# Side-chain swaps in an antibody against a PF11823 family protein

The target is a PF11823 family protein from the Terrabacteria group.

Target sequence: MRYVALFYSHFGAIRFHGLCQKAGWSARMGPVPRALSSSCGTCVRYEGERPCPVPTMPEEVEGIFEEEEEGYRKVFARED

Starting antibody Fv, numbered sequentially along each chain: VH: QVHLQQSGAELMKPGASVKISCKATGYTLSTYFVEWVKQRPGHGLEWLGEILAEDGTTHYNEKFKGKATFTTDTSSNTAYMQLSSLTSEDSAVYYCSRLDAELDEYYWGQGTSVTVSS VL: DIVMTQATPSIPVTPGESVSISCRSNKSLFDGNRNDTLYWFLQRPGQSPRLLIFRASNRASGVPDRFSGSGSGTAFTLRISRVEAADVGIYFCLQLLEVPITFGAGTKLELK

Structure prediction before any mutation:
């Protein structure tokens, strides 16, 4: 599955990217796609078996989307 | 035991290029971003950008795009920054650094002084 | 870009005094969830920067508890109780909310 994670801060992007790397997942930081909106302009694009590489979603994650051929499907959103 | 060792001071002429090294010990460079920072008296600290050694992902501060170029050599566990077309404005101390977000730690190299004289 | 402002370039102190160092940003550093993404560093003469405070109020490992960070949003303060000679140097704030990462100009703490 191909995903895009969005964050509240650049720190959050750095941390999540590191977690993906530790899981052996392909991951790259980059600018948030125009089709998506985020508090931070940096996202992580990654490939994994599930939306999060660790059991507990990090606090810095604002949302996660699955990449589709013609867009994005939200698979995680922070409540409140 | 995380350590970032930078190359030594450089005395350069205007128009030349210089390449600064940052060798990591105590961890594998490829799994972390290396940050590059410029320090001049009267201008404080300026973030130049960052590079991830594993896949070459780079983010440049637009102010320094074209001036600074980041590379890595994973076999030597070393990050590099090249400064091109040197002017007196490039005279500064340059740091490499690394944020460890899990430990909430920040590691800095010792700095590399670059002096550009006519 | 987020502008970080440390209005006071230098503070002379006597050992044993308490001091406060201010940092302001032109945009809220609150991440919209829990954290203010503001960090404090000390650079002693001839040395590289050392992390003191992360995420506005948390002391880094090995930092004495006479250092404390406070504030939120756009206004932050580093407080140093009972200043020691080893505390001289330049104190920087920086933000990790968004790229480019930006720094305050620094506040130099000097002995009288």
């Amino acid at each position: 599955m191909r995903y895009v994670a969005l964050f509240y801060s650049h720190f959050g992007a750095i941390r999540f990217h590191g977690l993906c790397q530790k899981a052996g997942w392909s991951a790259r930081m980059g600018p948030v796609p125009r089709a998506l909106s985020s508090s931070c302009g940096t996202c992580v694009r990654y490939e994994g078996e599930r939306p999060c590489p660790v059991p507990t979603m990090p606090e810095e994650v604002e949302g996660i989307f699955e990449e589709e051929e013609e867009g994005y499907r939200k698979v995680f959103a922070r409540e409140d | 035991q995380v350590h970032l060792q930078q190359s030594g001071a450089e005395l350069m002429k205007p128009g030349a290029s210089v390449k600064i090294s940052c060798k990591a010990t105590g961890y594998t460079l490829s799994t972390y971003f290396v940050e590059w920072v410029k320090q001049r008296p009267g201008h404080g600290l300026e973030w130049l950008g960052e590079i991830l050694a594993e896949d070459g992902t780079t983010h440049y501060n637009e102010k320094f795009k074209g001036k600074a170029t980041f590379t890595t050599d994973t076999s030597s566990n070393t990050a590099y920054m090249q400064l091109s077309s040197l002017t007196s404005e490039d005279s500064a101390v340059y740091y490499c650094s690394r944020l460890d977000a899990e430990l909430d730690e920040y590691y800095w190299g010792q700095g590399t002084s670059v002096t550009v004289s006519s | 870009d987020i502008v970080m402002t440390q209005a006071t370039p230098s503070i002379p102190v006597t050992p044993g005094e308490s001091v406060s160092i201010s940092c302001r940003s032109n945009k809220s550093l609150f991440d919209g969830n829990r954290n203010d993404t503001l960090y404090w560093f000390l650079q002693r003469p001839g040395q590289s920067p050392r992390l003191l405070i992360f995420r506005a109020s948390n002391r880094a490992s090995g930092v004495p508890d006479r250092f404390s960070g406070s504030g939120s949003g756009t206004a932050f303060t580093l407080r140093i109780s009972r200043v020691e000679a080893a505390d001289v140097g330049i104190y920087f704030c920086l933000q990790l909310l968004e790229v480019p990462i930006t720094f305050g100009a620094g506040t130099k703490l000097e002995l009288k």

All structures and changes in binding described here are computed predictions, unconfirmed by measurement.

## Heavy phenylalanine 33 to tryptophan, light threonine 37 to leucine

Problem: Heavy Phe33 rests against target His17 and Met29, while light Thr37 grazes target Ser9. What do larger side chains do here?

Solution: The modelled interaction gets weaker, so the starting design remains the template, the best design so far. The candidate has no reliable pose, leaving the cause unclear.

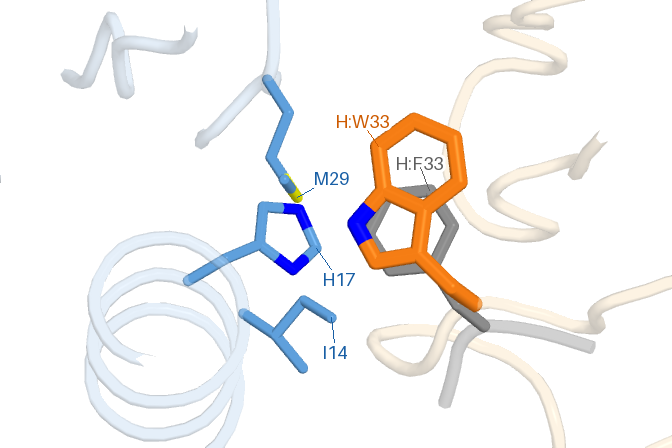
Heavy phenylalanine 33 to tryptophan, overlaid on the earlier pose, with the old side chain gray, the new one orange, and target Ile14, His17 and Met29 blue. Throughout, dashed lines are the polar contacts of just the one model drawn; a bond that most other predictions lack is treated as absent in the text.

## Heavy phenylalanine 33 to aspartate, heavy glutamate 35 to leucine, light glutamate 98 to tyrosine

Problem: Heavy Phe33 meets target His17 and Met29; heavy Glu35 and light Glu98 brush target Ile14 and His10, respectively. How does rearranging the charges fare?

Solution: It is predicted to be harmful and is dropped. No dependable structure emerges, though placing a charge beside nonpolar target Met29 may be costly.

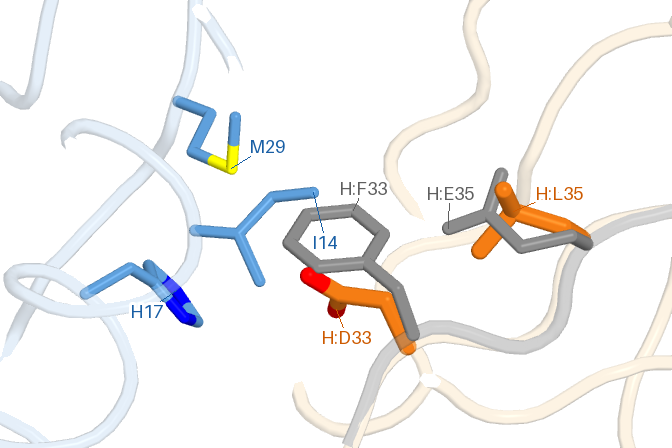
Heavy phenylalanine 33 to aspartate and glutamate 35 to leucine, overlaid on the earlier pose near target Ile14, His17 and Met29.

## Heavy leucine 52 to phenylalanine, light threonine 37 to leucine

Problem: Heavy Leu52 lies against target His17, and light Thr37 just reaches target Ser9. Does more nonpolar bulk help?

Solution: This candidate is inferior by the score, and the template stands. Its placement is too uncertain to implicate either swap.

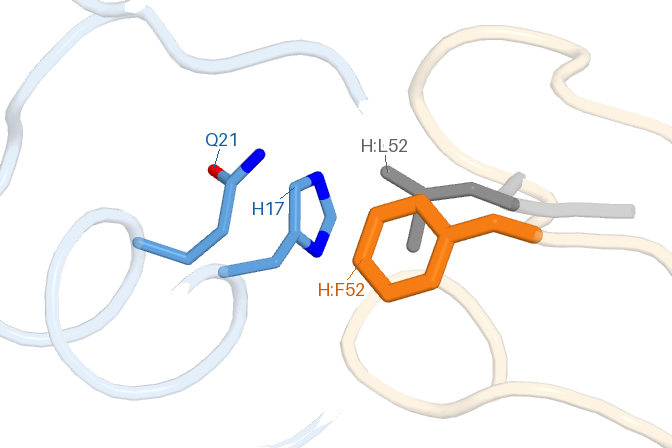
Heavy leucine 52 to phenylalanine, with target His17 and Gln21.

## Heavy alanine 101 to phenylalanine, light asparagine 33 to phenylalanine

Problem: Heavy Ala101 nestles against target Phe11 and Arg15. Light Asn33 touches target Tyr8 and hydrogen-bonds to the target Glu59 backbone. Do rings suit these sites?

Solution: The pair brings a predicted loss and is discarded. Without a trustworthy pose, crowding and a forfeited hydrogen bond are only possible explanations.

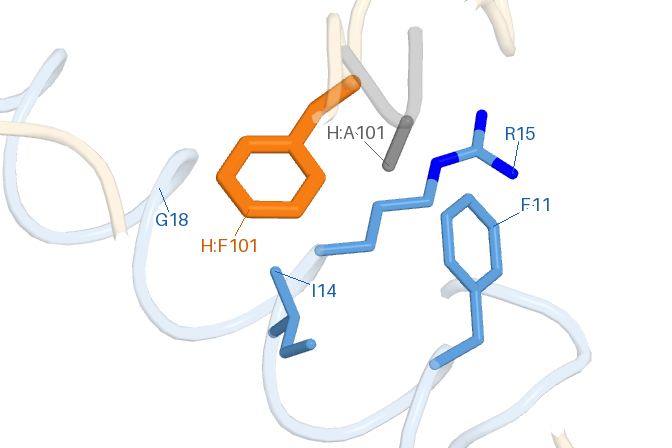
Heavy alanine 101 to phenylalanine, with target Phe11, Ile14 and Arg15.

## Heavy leucine 52 to phenylalanine, light leucine 97 to methionine

Problem: Heavy Leu52 contacts target His17. Light Leu97 sits against target Ser9 and shares a backbone hydrogen bond with target His10. What follows from replacing both leucines?

Solution: The modelled interaction gets much stronger, and both swaps enter the template. Heavy Phe52 spans target His17 and Gln21, while light Met97 keeps its predecessor's contacts. Light Asp31 gains a hydrogen bond to target Ser9, although light Asn33 loses its bond to target Glu59. The broad ring plausibly covers the target helix better, but it was also in an inferior candidate, so the credit belongs to the pair.

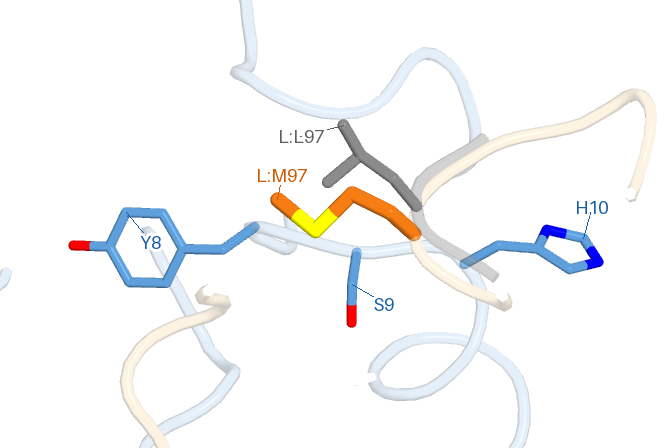
Light leucine 97 to methionine, with target Tyr8, Ser9 and His10.

## Heavy glutamate 102 to tyrosine, light methionine 97 to alanine

Problem: Heavy Glu102 now skims target Leu19 and Lys22; light Met97 contacts target Ser9 and the His10 backbone. What if one grows and the other shrinks?

Solution: A large predicted loss leaves the template unchanged. The complex cannot be modelled reliably, but removing methionine's packing or the negative charge near target Lys22 could contribute.

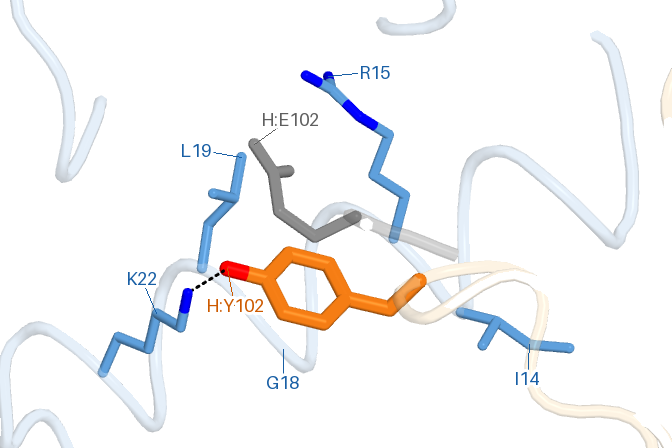
Heavy glutamate 102 to tyrosine, with target Arg15, Leu19 and Lys22.

## Light glutamate 98 to serine, light valine 99 to serine

Problem: Light Glu98 brushes target His10, and light Val99 presses against it. Can serines serve instead?

Solution: They are far inferior by the score and are not kept. Light Ser99 still meets target His10, and light Ser98 grazes target His10 and Cys40, but hydrogen bonds to target Arg28 and Ser9 disappear elsewhere. Small polar residues may support this loop less firmly.

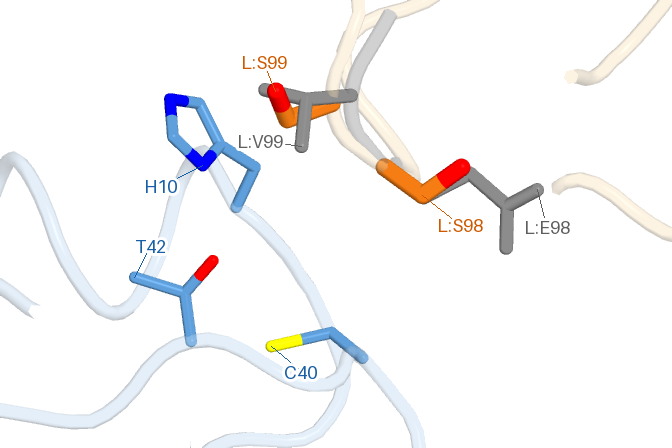
Light glutamate 98 to serine and valine 99 to serine, with target His10 and Cys40.

## Light leucine 96 to glutamine, light methionine 97 to lysine

Problem: Light Leu96 and Met97 lean on target Phe11 and Ser9 and form backbone hydrogen bonds with target Phe11 and His10, respectively. How do polar replacements fare?

Solution: They are predicted to be harmless but offer no advantage, so the template stays. Light Gln96 loses the packing against target Phe11, while light Lys97 adds a hydrogen bond to the target Tyr8 backbone. Both backbone-to-backbone bonds survive, which may explain the tolerance.

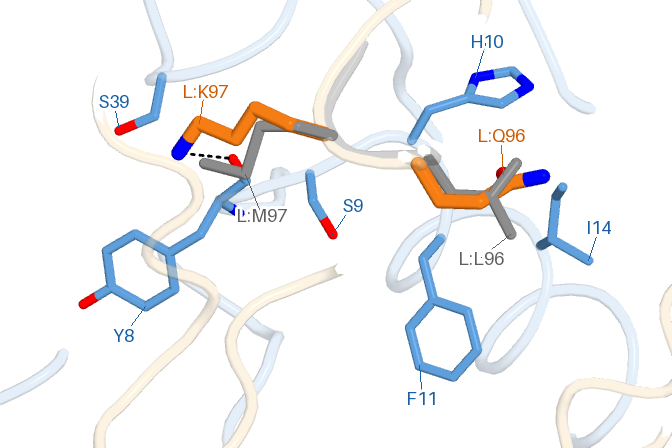
Light leucine 96 to glutamine and methionine 97 to lysine, with target Tyr8, Ser9, His10 and Phe11.

## Heavy histidine 59 to leucine, light aspartate 31 to phenylalanine

Problem: Heavy His59 adjoins target Met29. Light Asp31 touches target Tyr8 and hydrogen-bonds to target Ser9. Are nonpolar residues preferable?

Solution: The modelled interaction weakens, and neither swap is retained. Heavy Leu59 only grazes target His10 and Met29. Light Phe31 reaches target Tyr8, Glu59 and Glu60, but that packing probably fails to repay the lost bond to target Ser9.

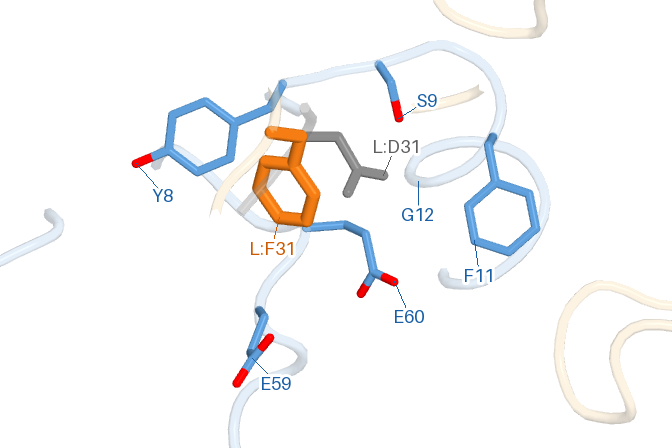
Light aspartate 31 to phenylalanine, with target Tyr8, Ser9, Glu59 and Glu60.

## Light glycine 32 to isoleucine, light asparagine 33 to aspartate

Problem: Light Gly32 skims target Tyr8 and Glu59, and light Asn33 skims target Phe11, Glu59 and Glu60. What do added bulk and charge bring?

Solution: They are predicted to be very harmful and are dropped. Light Ile32 lies against target Tyr8 and Glu59, while light Asp33 sits close to that same glutamate. Repulsion between the acids is a likely cost, perhaps alongside losing glycine's flexibility.

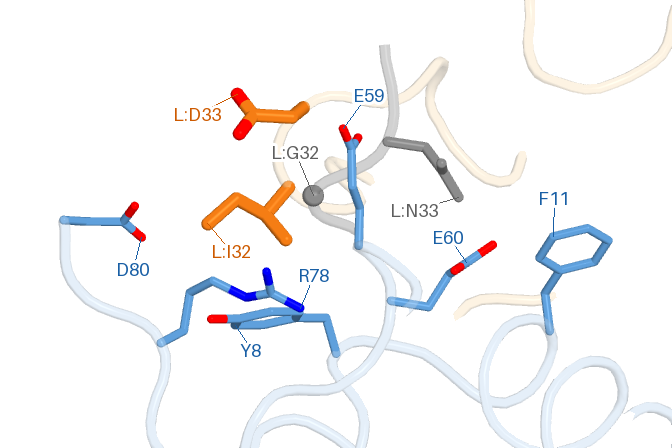
Light glycine 32 to isoleucine and asparagine 33 to aspartate, with target Tyr8, Glu59 and Glu60.

## Heavy aspartate 55 to serine, heavy glutamate 102 to glutamine, light aspartate 31 to serine

Problem: Heavy Asp55 forms a salt bridge with target Arg28, heavy Glu102 brushes target Leu19 and Lys22, and light Asp31 contacts target Tyr8 and Ser9. What does neutralizing them do?

Solution: The predicted loss is large, and the template holds. Heavy Gln102 bonds to the target Arg15 backbone and light Ser31 still bonds to target Ser9, but heavy Ser55 disengages and heavy Thr57 loses its bond to target Arg28. Releasing that arginine is probably the main cost.

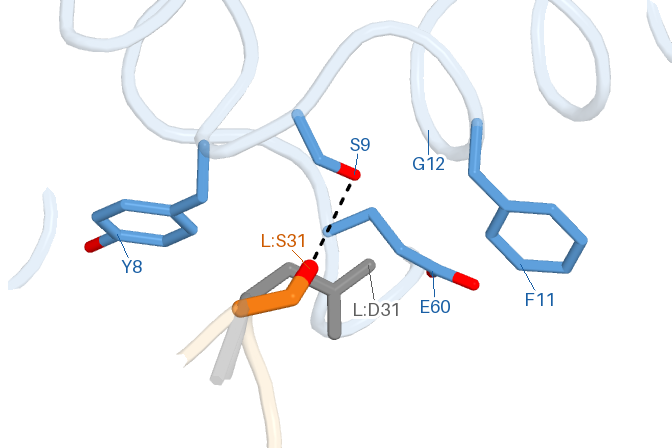
Light aspartate 31 to serine, with target Tyr8 and Ser9.

## Heavy threonine 57 to alanine, light glycine 32 to arginine

Problem: Heavy Thr57 hydrogen-bonds to target Arg28; light Gly32 just reaches target Tyr8 and Glu59. How does losing a hydroxyl while adding a positive charge fare?

Solution: The candidate is inferior by the score and is set aside. Light Arg32 forms salt bridges with target Glu59 and Asp80 but approaches positive target Arg78. Heavy Ala57 touches target Arg28 without bonding. The repulsion and missing hydrogen bond may outweigh the new bridges.

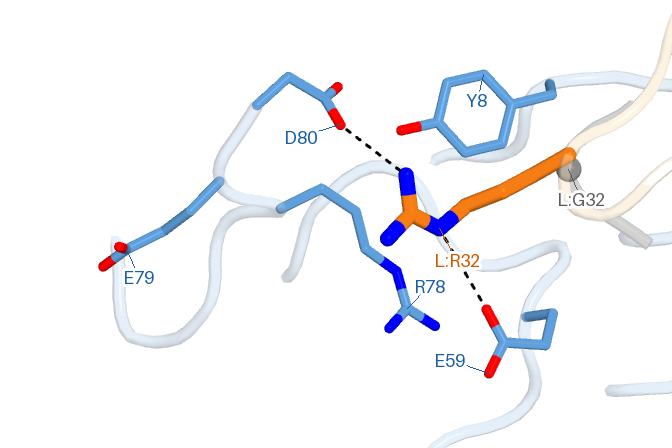
Light glycine 32 to arginine, with target Glu59, Arg78 and Asp80.

## Heavy glutamate 50 to threonine, light glycine 32 to arginine

Problem: Heavy Glu50 hydrogen-bonds to target His10, while light Gly32 grazes target Tyr8 and Glu59. How does arginine do with this partner?

Solution: The modelled interaction gets much weaker, so both swaps are discarded. No reliable pose is available, but threonine may be too short to reach target His10.

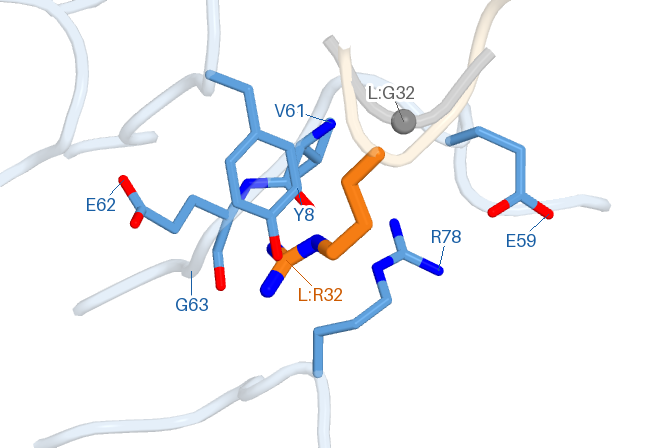
Light glycine 32 to arginine, overlaid on the earlier pose near target Tyr8, Glu59 and Arg78.

## Heavy phenylalanine 33 to tryptophan, light isoleucine 101 to phenylalanine

Problem: In this template, heavy Phe33 rests on target Met29, and light Ile101 makes no lasting target contact. What do larger aromatic residues do?

Solution: They give a predicted gain and join the template. Heavy Trp33 covers target Ile14 and Met29, while light Phe101 and heavy His59 close against target His10. The rings probably fill spare space. Tryptophan also appeared in an inferior candidate, so its value may depend on the surrounding sequence.

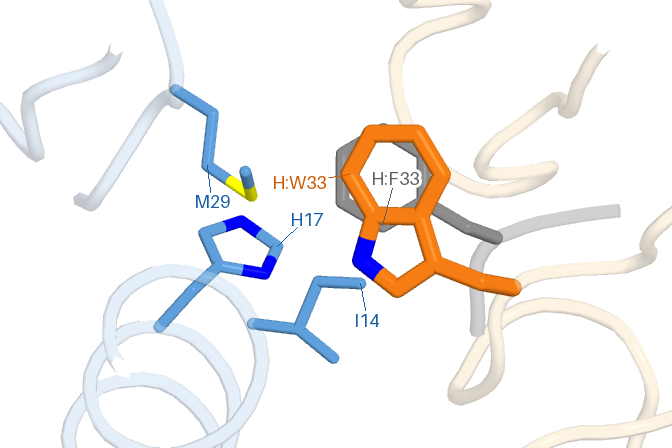
Heavy phenylalanine 33 to tryptophan, with target Ile14, His17 and Met29.

## Heavy tryptophan 33 to methionine, heavy glutamate 50 to leucine, heavy aspartate 104 to tyrosine

Problem: Heavy Trp33 covers target Ile14 and Met29, heavy Glu50 bonds to target His10, and heavy Asp104 brushes target Phe11. What happens when all are replaced?

Solution: This candidate is far inferior by the score and is not adopted. The pose shifts, with heavy Tyr104 bonding to target Arg15 and Glu60. Heavy Met33 and Leu50 touch target Ile14 but give up target Met29 and His10, and the salt bridge to target Arg28 breaks. The new contacts apparently cannot replace those anchors.

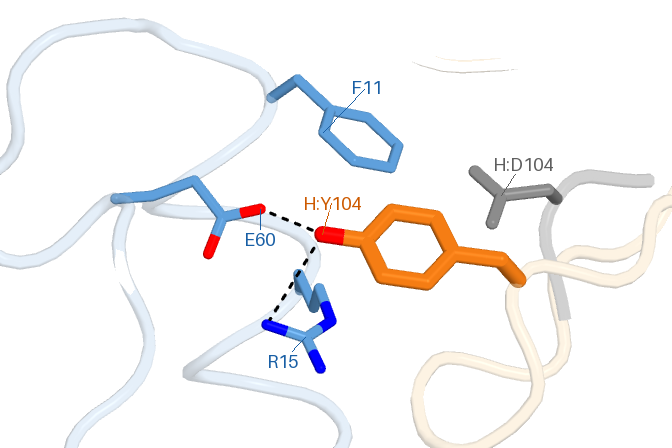
Heavy aspartate 104 to tyrosine, with target Phe11, Arg15 and Glu60.

## Light aspartate 31 to glutamate, light aspartate 36 to asparagine

Problem: Light Asp31 bonds to target Ser9 near negative target Glu60; light Asp36 has no persistent target partner. Do conservative swaps matter?

Solution: These are predicted to be harmful, and the template remains. Light Glu31 keeps the bond and adds packing, though its charge stays near target Glu60. Light Asn36 remains unengaged. The contacts do not clearly explain the loss.

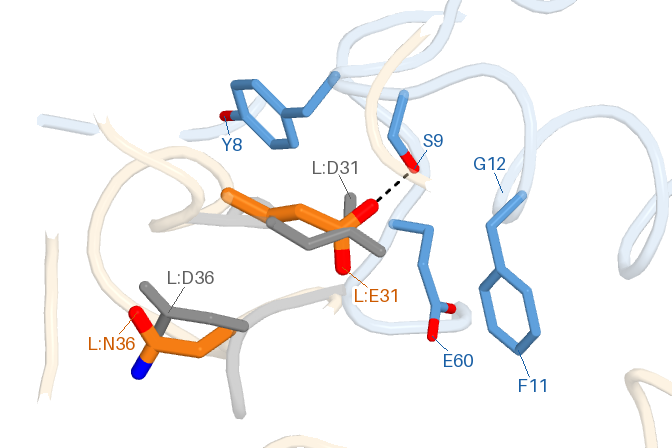
Light aspartate 31 to glutamate and aspartate 36 to asparagine, with target Ser9 and Glu60.

## Light arginine 34 to histidine, light arginine 55 to tryptophan

Problem: Light Arg34 currently lacks a stable target contact, and light Arg55 lies against target Phe11. Can rings replace them?

Solution: A large predicted loss keeps both arginines in the template. The pose is uncertain, but removing positive charge may disfavor the approach to target Glu59 and Glu60.

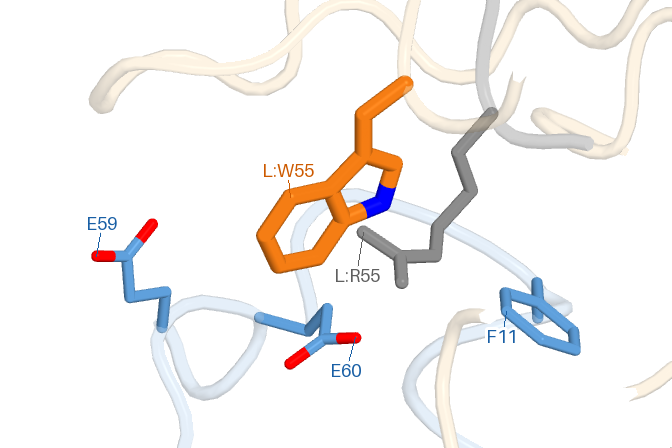
Light arginine 55 to tryptophan, with target Phe11, Glu59 and Glu60.

## Light phenylalanine 30 to leucine, light aspartate 31 to glutamate, light threonine 37 to leucine

Problem: Light Phe30 has no lasting target contact, light Asp31 bonds to target Ser9 near target Glu60, and light Thr37 meets target Phe11. How does this combination fare?

Solution: It is predicted to be helpful, and all three swaps are kept. Light Glu31 retains the hydrogen bond and lies along target Tyr8, Ser9 and Glu60 without the close approach of like charges. Light Leu37 meets target Phe11, and light Arg34 regains a salt bridge with target Glu59 as light Asn33 lets go. Light Leu30 stays unengaged but may help reshape the loop, since the other two swaps each appeared in inferior candidates.

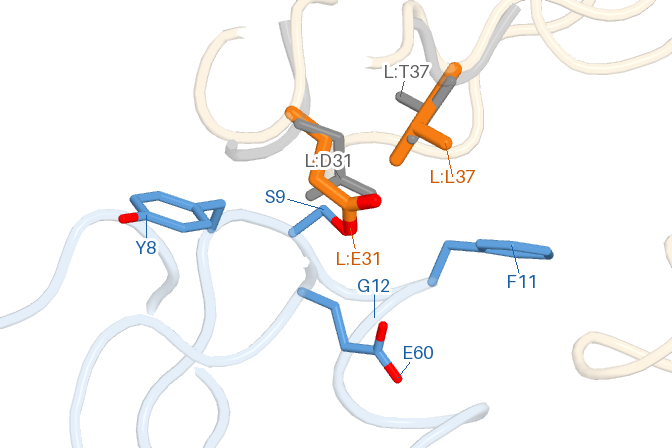
Light aspartate 31 to glutamate and threonine 37 to leucine, with target Tyr8, Ser9, Phe11 and Glu60.

## What this target wants from a binder

The last candidate is the best overall, far superior to the start by the score. It carries heavy Trp33 and Phe52 with light Leu30, Glu31, Leu37, Met97 and Phe101.

Final sequence: VH: QVHLQQSGAELMKPGASVKISCKATGYTLSTYWVEWVKQRPGHGLEWLGEIFAEDGTTHYNEKFKGKATFTTDTSSNTAYMQLSSLTSEDSAVYYCSRLDAELDEYYWGQGTSVTVSS VL: DIVMTQATPSIPVTPGESVSISCRSNKSLLEGNRNDLLYWFLQRPGQSPRLLIFRASNRASGVPDRFSGSGSGTAFTLRISRVEAADVGIYFCLQLMEVPFTFGAGTKLELK

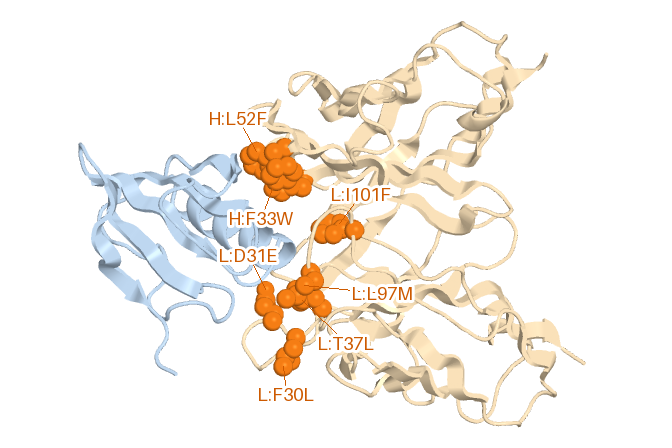
The whole final complex, with the target pale blue, the binder pale orange, and side chains differing from the start as orange spheres.

The predictions favor aromatic packing: heavy Trp33 over target Ile14, His17 and Met29, heavy Phe52 against target His17 and Gln21, and light Phe101 joining light Val99 at target His10. Around target Phe11, the best design uses aliphatic residues, including light Leu37 and small heavy Ala101.

They also favor keeping the polar anchors: acidic heavy Asp55 and the hydroxyl of heavy Thr57 at target Arg28, heavy Glu50 at target His10, and a hydrogen-bonding side chain at light position 31 for target Ser9. Heavy Glu102 and light Arg34 offer opposite charges to target Lys22 and Glu59. Light positions 96 and 97 bond through their backbones and tolerate long polar side chains.

The predictions discourage removing those anchors, shrinking light residues 97 to 99, or crowding target Glu59 with another acid. Because every swap is tested in combination, these preferences are inferences that may change with the neighboring residues.